Researcher: This site on a Thiotrichaceae PilZ domain-containing protein sets exposed hydrophobic side chains beside an acidic loop. How does a nanobody cover the former while satisfying the latter?

Target: MENEYPPRPPRKELLFYLNILDEKTHEPLGHLVNLSNEGMMIIITDKLSAFQKGQVKNVSLQLPDFDEFTKKFINLQVEIRWMKPDINPTLYRIGCYFVEINSDDLPIIKQVQDVLGF

Starting nanobody: QVQLVESGGGSVQAGGSLRLSCAASGKNFSILAAGWFRQAPGKEREGVAALNSISGTTYYADSVKGRFTVSLDNAKNTVYLQMNSLKPEDTALYYCAALAVRISPSGRKSLRWYWGQGTQVTVSA

Computed backbone of the complex, before any changes:
Amino acid sequence: MENEYPPRPPRKELLFYLNILDEKTHEPLGHLVNLSNEGMMIIITDKLSAFQKGQVKNVSLQLPDFDEFTKKFINLQVEIRWMKPDINPTLYRIGCYFVEINSDDLPIIKQVQDVLGF
Amino acid sequence: QVQLVESGGGSVQAGGSLRLSCAASGKNFSILAAGWFRQAPGKEREGVAALNSISGTTYYADSVKGRFTVSLDNAKNTVYLQMNSLKPEDTALYYCAALAVRISPSGRKSLRWYWGQGTQVTVSA
Repeated sequence: MENEYPPRPPRKELLFYLNILDEKTHEPLGHLVNLSNEGMMIIITDKLSAFQKGQVKNVSLQLPDFDEFTKKFINLQVEIRWMKPDINPTLYRIGCYFVEINSDDLPIIKQVQDVLGF
Repeated sequence: QVQLVESGGGSVQAGGSLRLSCAASGKNFSILAAGWFRQAPGKEREGVAALNSISGTTYYADSVKGRFTVSLDNAKNTVYLQMNSLKPEDTALYYCAALAVRISPSGRKSLRWYWGQGTQVTVSA
């Protein structure tokens, strides 16, 4: 039996979380909790109805306000792959793959992993 | 610059304990996160334990969970790693690392990892 899909790269846990916003309205959606070059996991407290498995969603990742980060936000297009309750029953975990990332923002995804990831 | 100096490494028998210390010094800095990494000969450097200095949240590699404890004394800018139930597989050069904010005289803020020189831990069977 051949494997039909390559393994996903391991995600790095963030040492502190970053805001995830709706790209158009900038309303808060949740917080980024781990990240790889190919995907991310978000934690949310409400607005579960804003997420549906298989949905392609445009979000903004708010970057830390430090000199090393030259932008305040980057925009990401993600596909919702799974949604699960957290061990804290008031929270949900949302697993996403990146569908589209601007090529100029790829180094920033790496930078977030390098600076904030463990 | 922020300088990190590790101490407390050494040789110990399997099942033993060691406590590593890492003192951070420098001007105009604050530690946001700190932790320990290790590298055995011929292997990649791996994260061992870290903590967020604001929330106190800790992170551990699966291989050390339940055996190692990371802590930070903010007043002394010192990071500790308590290592219990040591195994030969824990033999490595252990590096302290700190994610620190520095504010320049002009008010510019930078956020960088700073690394110690490493302290050797050897666990014999």

Modeller: Every structure and outcome here is a computed prediction, not a laboratory measurement. Numbering runs sequentially along each chain. Substitutions are in the binder, and the template is the best design so far.

Researcher: Is p.Trp113Ile, in CDR3, worse at binding than the starting template?

Modeller: Yes, it is predicted to be worse. Trp113 packs against target Leu15 and Val115 and hydrogen-bonds to the backbone of Asp114 and Val115. Isoleucine lacks the broad ring and its NH donor, which may explain why no reliable pose emerges.

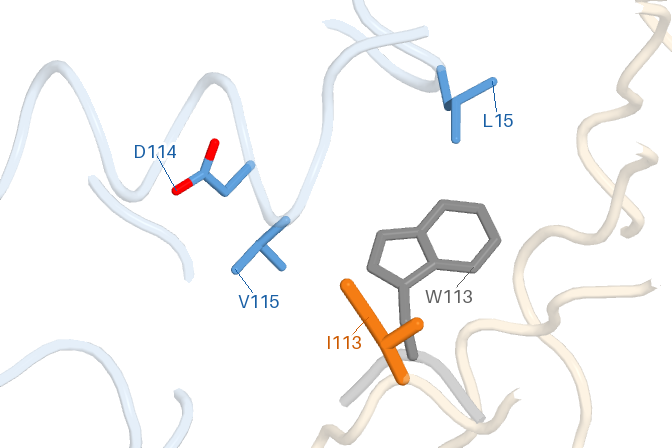
p.Trp113Ile overlaid on the template pose near target Leu15, Asp114 and Val115, with the old side chain gray, the new orange and the target blue. Each close-up shows one of several predicted models, with close polar atoms joined by dashes; the discussion ignores those that don't recur across predictions.

Researcher: Does p.Leu111Ile, also in CDR3, destabilize the association?

Modeller: No, predicted association becomes far more stable, making this the template. Both isomers pack against target Phe66 and Val115 and make a backbone hydrogen bond to Glu68. The pose shifts: binder Ala33 and Asn52 replace Phe37 against target Phe118, while Asn52 and Tyr59 lose backbone hydrogen bonds. Branching nearer the backbone may fit better, but the contacts don't explain such a gain.

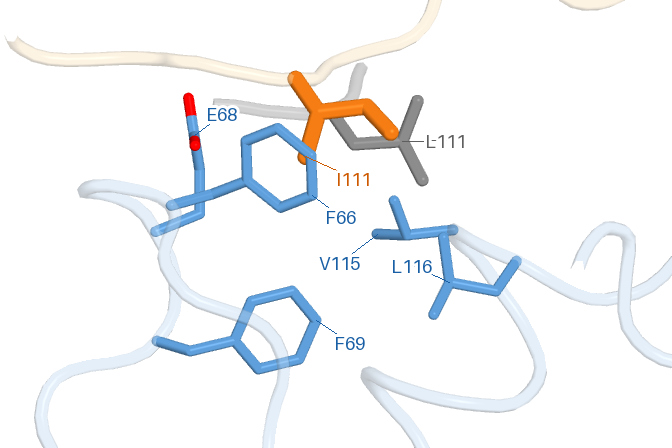
p.Leu111Ile near target Phe66, Glu68 and Val115, with the old binder overlaid on the new pose.

Researcher: Should I prioritize p.Leu99Tyr in CDR3?

Modeller: No, predicted binding falls sharply. Leu99 rests against target Leu15. Tyrosine, in a different pose, hydrogen-bonds to His31 and packs against it, Ile43 and Leu91. Its bulk may not fit the original arrangement.

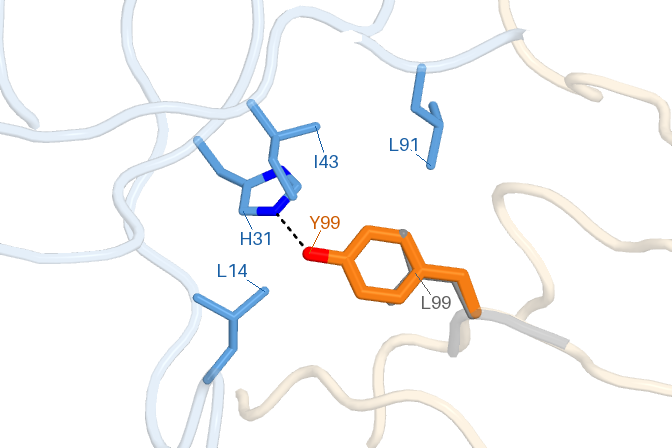
p.Leu99Tyr near target His31, Ile43 and Leu91, with the old binder overlaid on the new pose.

Researcher: Does p.Ile54Arg, in CDR2, bind worse than the template?

Modeller: Yes, far worse in the prediction. Ile54 covers target Leu15 and Phe16, whereas the arginine variant has no dependable placement. A charge probably suits this oily patch poorly.

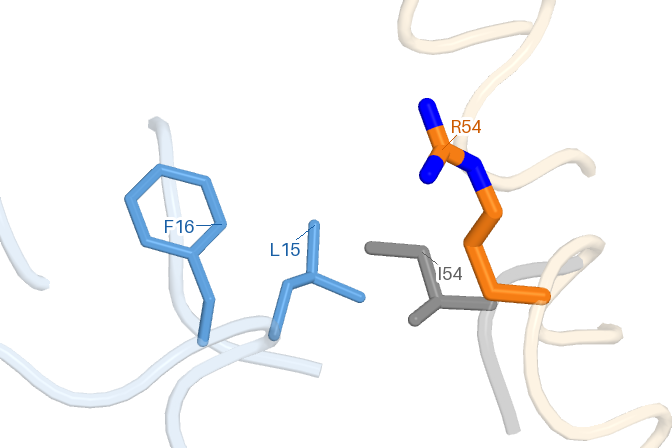
p.Ile54Arg overlaid on the template pose near target Leu15 and Phe16.

Researcher: Does p.Ser110Arg, in CDR3, make the complex less stable?

Modeller: Yes, modelled stability drops. Ser110 grazes target Phe66, Asp67 and Glu68; arginine only brushes the acids, forming no salt bridge. The pose shifts, with binder Phe37 replacing Ala33 and Asn52 against target Phe118. Opposite charge nearby seems insufficient without suitable geometry.

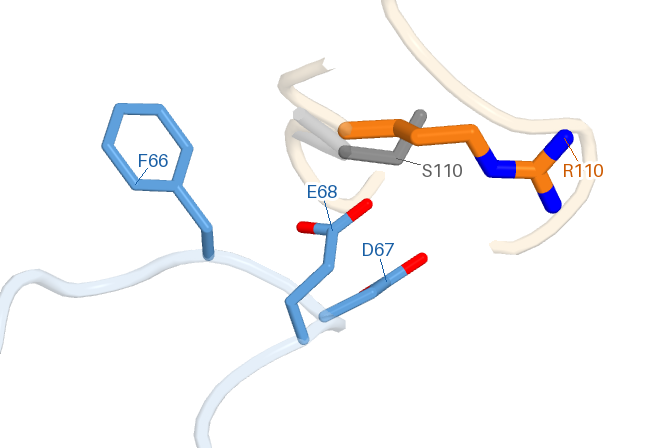
p.Ser110Arg near target Phe66, Asp67 and Glu68.

Researcher: Is p.Arg108Ile, in CDR3, worth prioritizing?

Modeller: No, expected binding falls steeply. Arg108 lies against target Asp67 and forms a salt bridge with it. Isoleucine cannot pair with that charge, a likely reason the pose becomes uncertain.

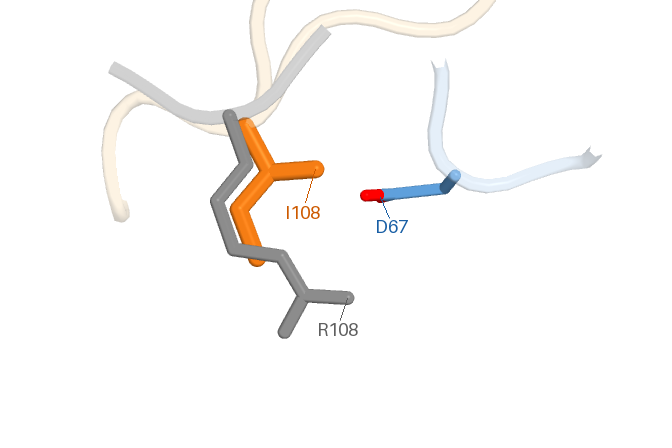
p.Arg108Ile overlaid on the template pose near target Asp67.

Researcher: Is p.Leu51Tyr, in CDR2, a weaker binder?

Modeller: No, the predictions are comparable, so the template stays. Either residue only skims target Phe118, so the ring apparently adds little.

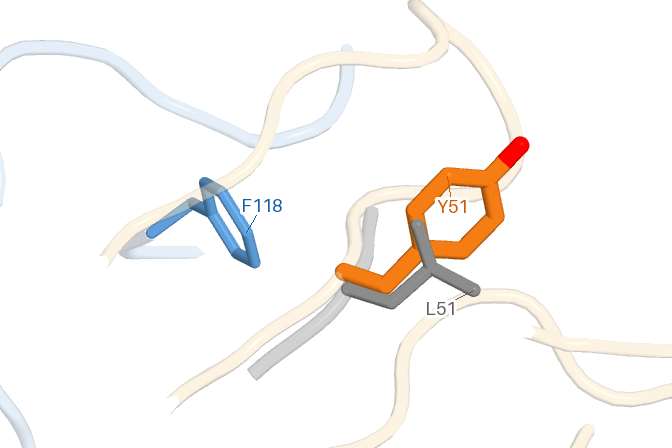
p.Leu51Tyr near target Phe118.

Researcher: Does p.Tyr59Thr, in CDR2, destabilize the association?

Modeller: Yes, predicted stability drops greatly. In this template Tyr59 packs against target Pro9, a good partner for an aromatic ring. Threonine gives no convincing pose, perhaps for lack of reach.

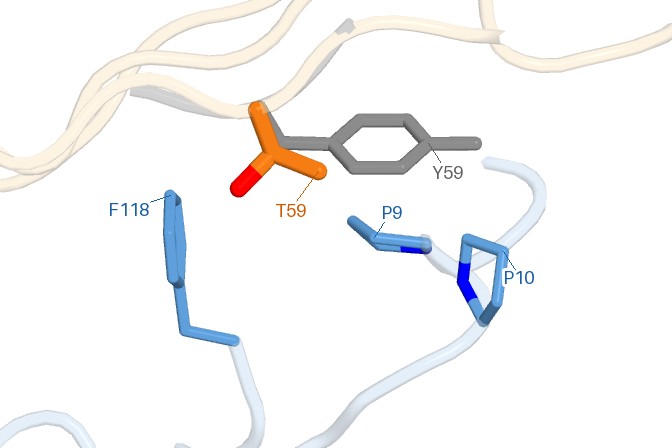
p.Tyr59Thr overlaid on the template pose near target Pro9, Pro10 and Phe118.

Researcher: Should I prioritize p.Tyr59Ser?

Modeller: No, computed binding falls heavily. Serine cannot be placed reliably where tyrosine meets target Pro9. A hydroxyl alone seems no replacement for the ring.

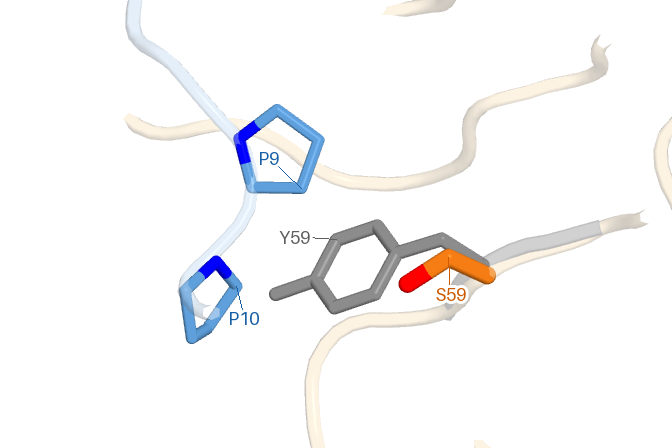
p.Tyr59Ser overlaid on the template pose near target Pro9 and Pro10.

Researcher: Is p.Leu32Trp + p.Lys109Arg, in CDR1 and CDR3, worse at binding?

Modeller: No, it is predicted to be better and becomes the template. Leu32 touches target Phe16; the larger tryptophan also reaches Phe66. Arg109 keeps lysine's packing on Phe66 and its backbone-to-backbone hydrogen bond with Asp67. As the pose shifts, binder Asn52 leaves target Phe118 for a hydrogen bond to Leu15's backbone, while binder Ser104 and Ser110 hydrogen-bond to Asp67 and Glu68, respectively. Wider aromatic coverage may help, but neither substitution can be credited alone.

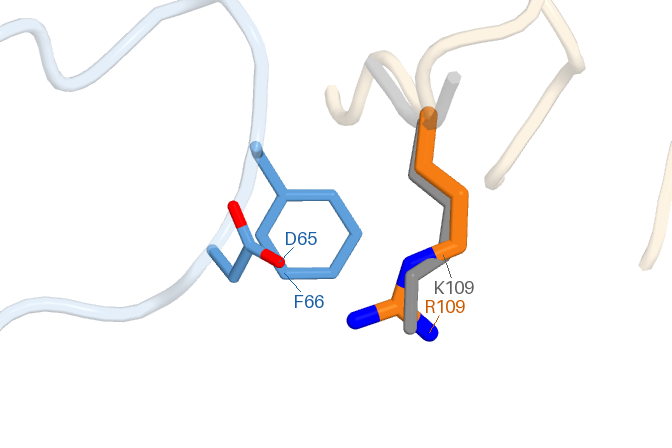
p.Lys109Arg near target Asp65 and Phe66.

Researcher: Does p.Tyr59Glu + p.Trp113Leu make the association less stable?

Modeller: Yes, much less stable in the prediction. Tyr59 now covers target Leu15 and Phe118, while Trp113 retains its packing and hydrogen bonds around Val115. The variant has no trustworthy pose. Charge beside hydrophobic residues or loss of the indole could each be responsible.

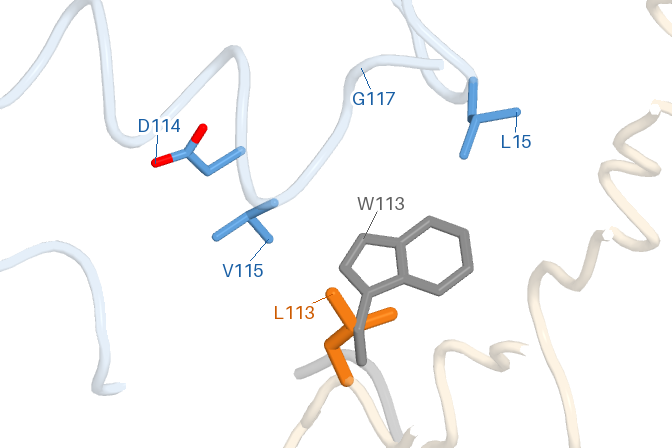
p.Trp113Leu overlaid on the template pose near target Leu15, Asp114 and Val115.

Researcher: Does p.Ala34Met, in CDR1, deserve priority?

Modeller: Yes, predicted binding rises, and it becomes the template. Neither residue touches the target consistently, and binder Ser104 loses its hydrogen bond to target Asp67. Methionine might improve the nanobody's internal packing, but the contacts leave the gain unexplained.

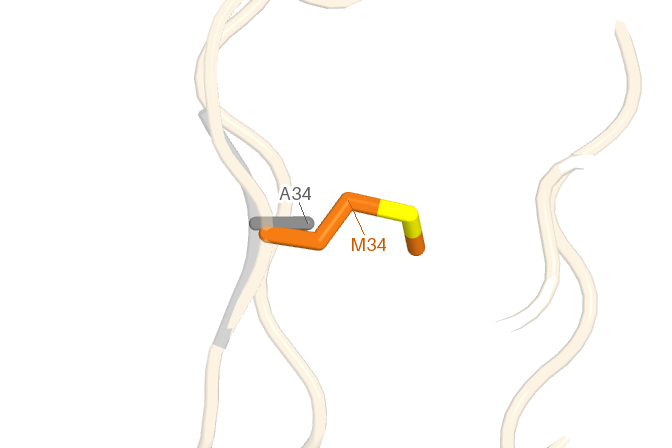
p.Ala34Met, with no target residue close enough to draw.

Researcher: Does p.Tyr59Leu + p.Ile111Val bind worse?

Modeller: Yes, modelled binding is worse. Tyr59 here packs against target Glu13, Leu14, Leu15 and Phe118 and hydrogen-bonds to Leu14's backbone. Leucine keeps the rest but loses Leu14 entirely. The smaller Val111 preserves isoleucine's contacts, and binder Ala33 gains target Leu15. The missing hydroxyl is a plausible cause, though valine may contribute.

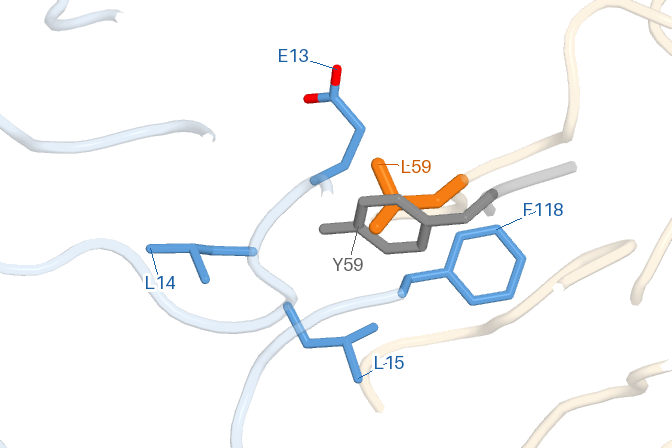
p.Tyr59Leu near target Glu13, Leu14, Leu15 and Phe118.

Researcher: Does p.Tyr59Asn + p.Arg109Ser destabilize the complex?

Modeller: Yes, predicted stability falls drastically. No credible pose remains once Tyr59's ring leaves target Leu15 and Phe118 and Arg109's long chain leaves Phe66. Both short, polar replacements probably cover too little, though their effects cannot be separated.

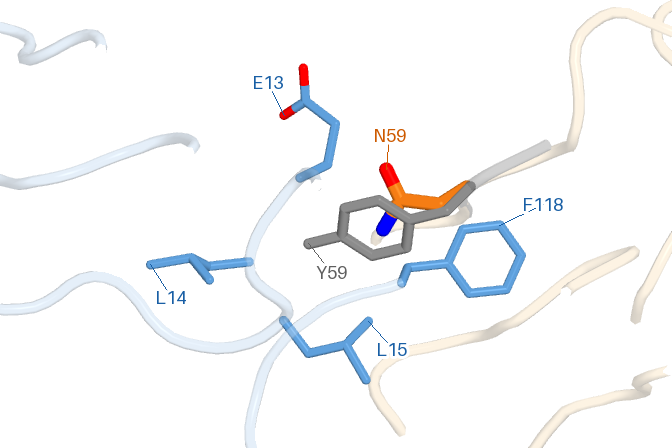
p.Tyr59Asn near target Glu13, Leu14, Leu15 and Phe118.

Researcher: Should I prioritize p.Ser110Gly?

Modeller: There is no particular reason to; predicted binding is about the same, and the template stays. Glycine gives up serine's hydrogen bond to target Glu68 and only grazes it and Phe66, suggesting that bond is dispensable.

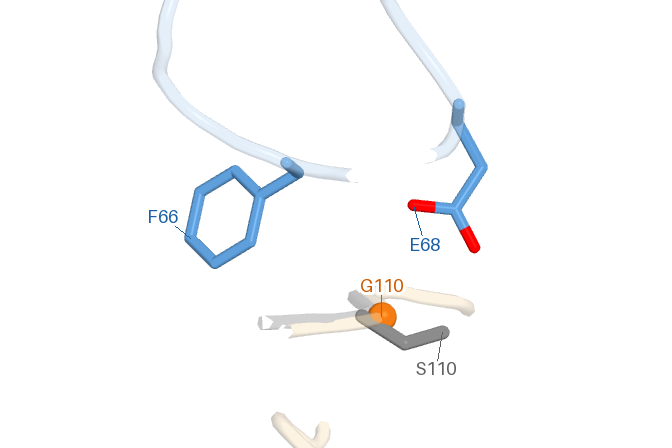
p.Ser110Gly near target Phe66 and Glu68.

Researcher: Which design is best overall?

Modeller: The one carrying p.Leu32Trp + p.Ala34Met + p.Lys109Arg + p.Leu111Ile. Its interface is confidently modelled, and it is predicted to bind far better than the start.

Its sequence: QVQLVESGGGSVQAGGSLRLSCAASGKNFSIWAMGWFRQAPGKEREGVAALNSISGTTYYADSVKGRFTVSLDNAKNTVYLQMNSLKPEDTALYYCAALAVRISPSGRRSIRWYWGQGTQVTVSA

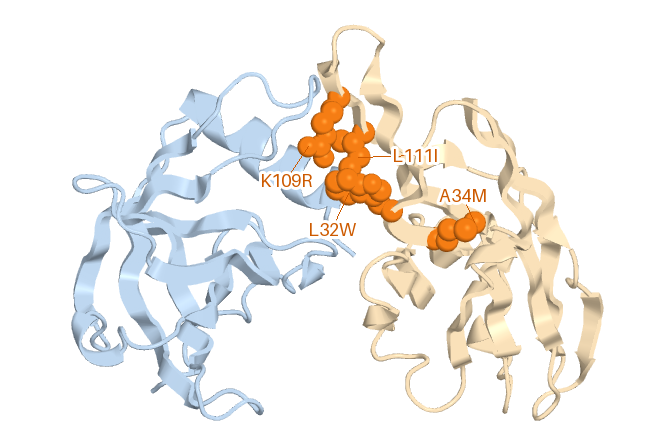
The final complex, with the target pale blue, the binder pale orange and side chains that differ from the start as orange spheres.

Researcher: What does this target want from a binder?

Modeller: The predictions favor hydrophobic cover anchored by well-placed polar bonds. That means binder Tyr59 over target Leu14, Leu15 and Phe118; Trp113 against Leu15 and the backbone of Asp114 and Val115; Ile111 against Phe66 and Val115; and nonpolar Ile54 on Phe16. Positively charged Arg108 pairs with target Asp67. Binder Trp32 and Arg109, both touching target Phe66, are favored as a pair, and Met34 helps without steady contact.

Binder position 51 tolerates tyrosine and 110 glycine. The predictions argue against arginine at 54 or 110, tyrosine at 99, removing the charge at 108, and giving up the aromatic rings at 59 or 113.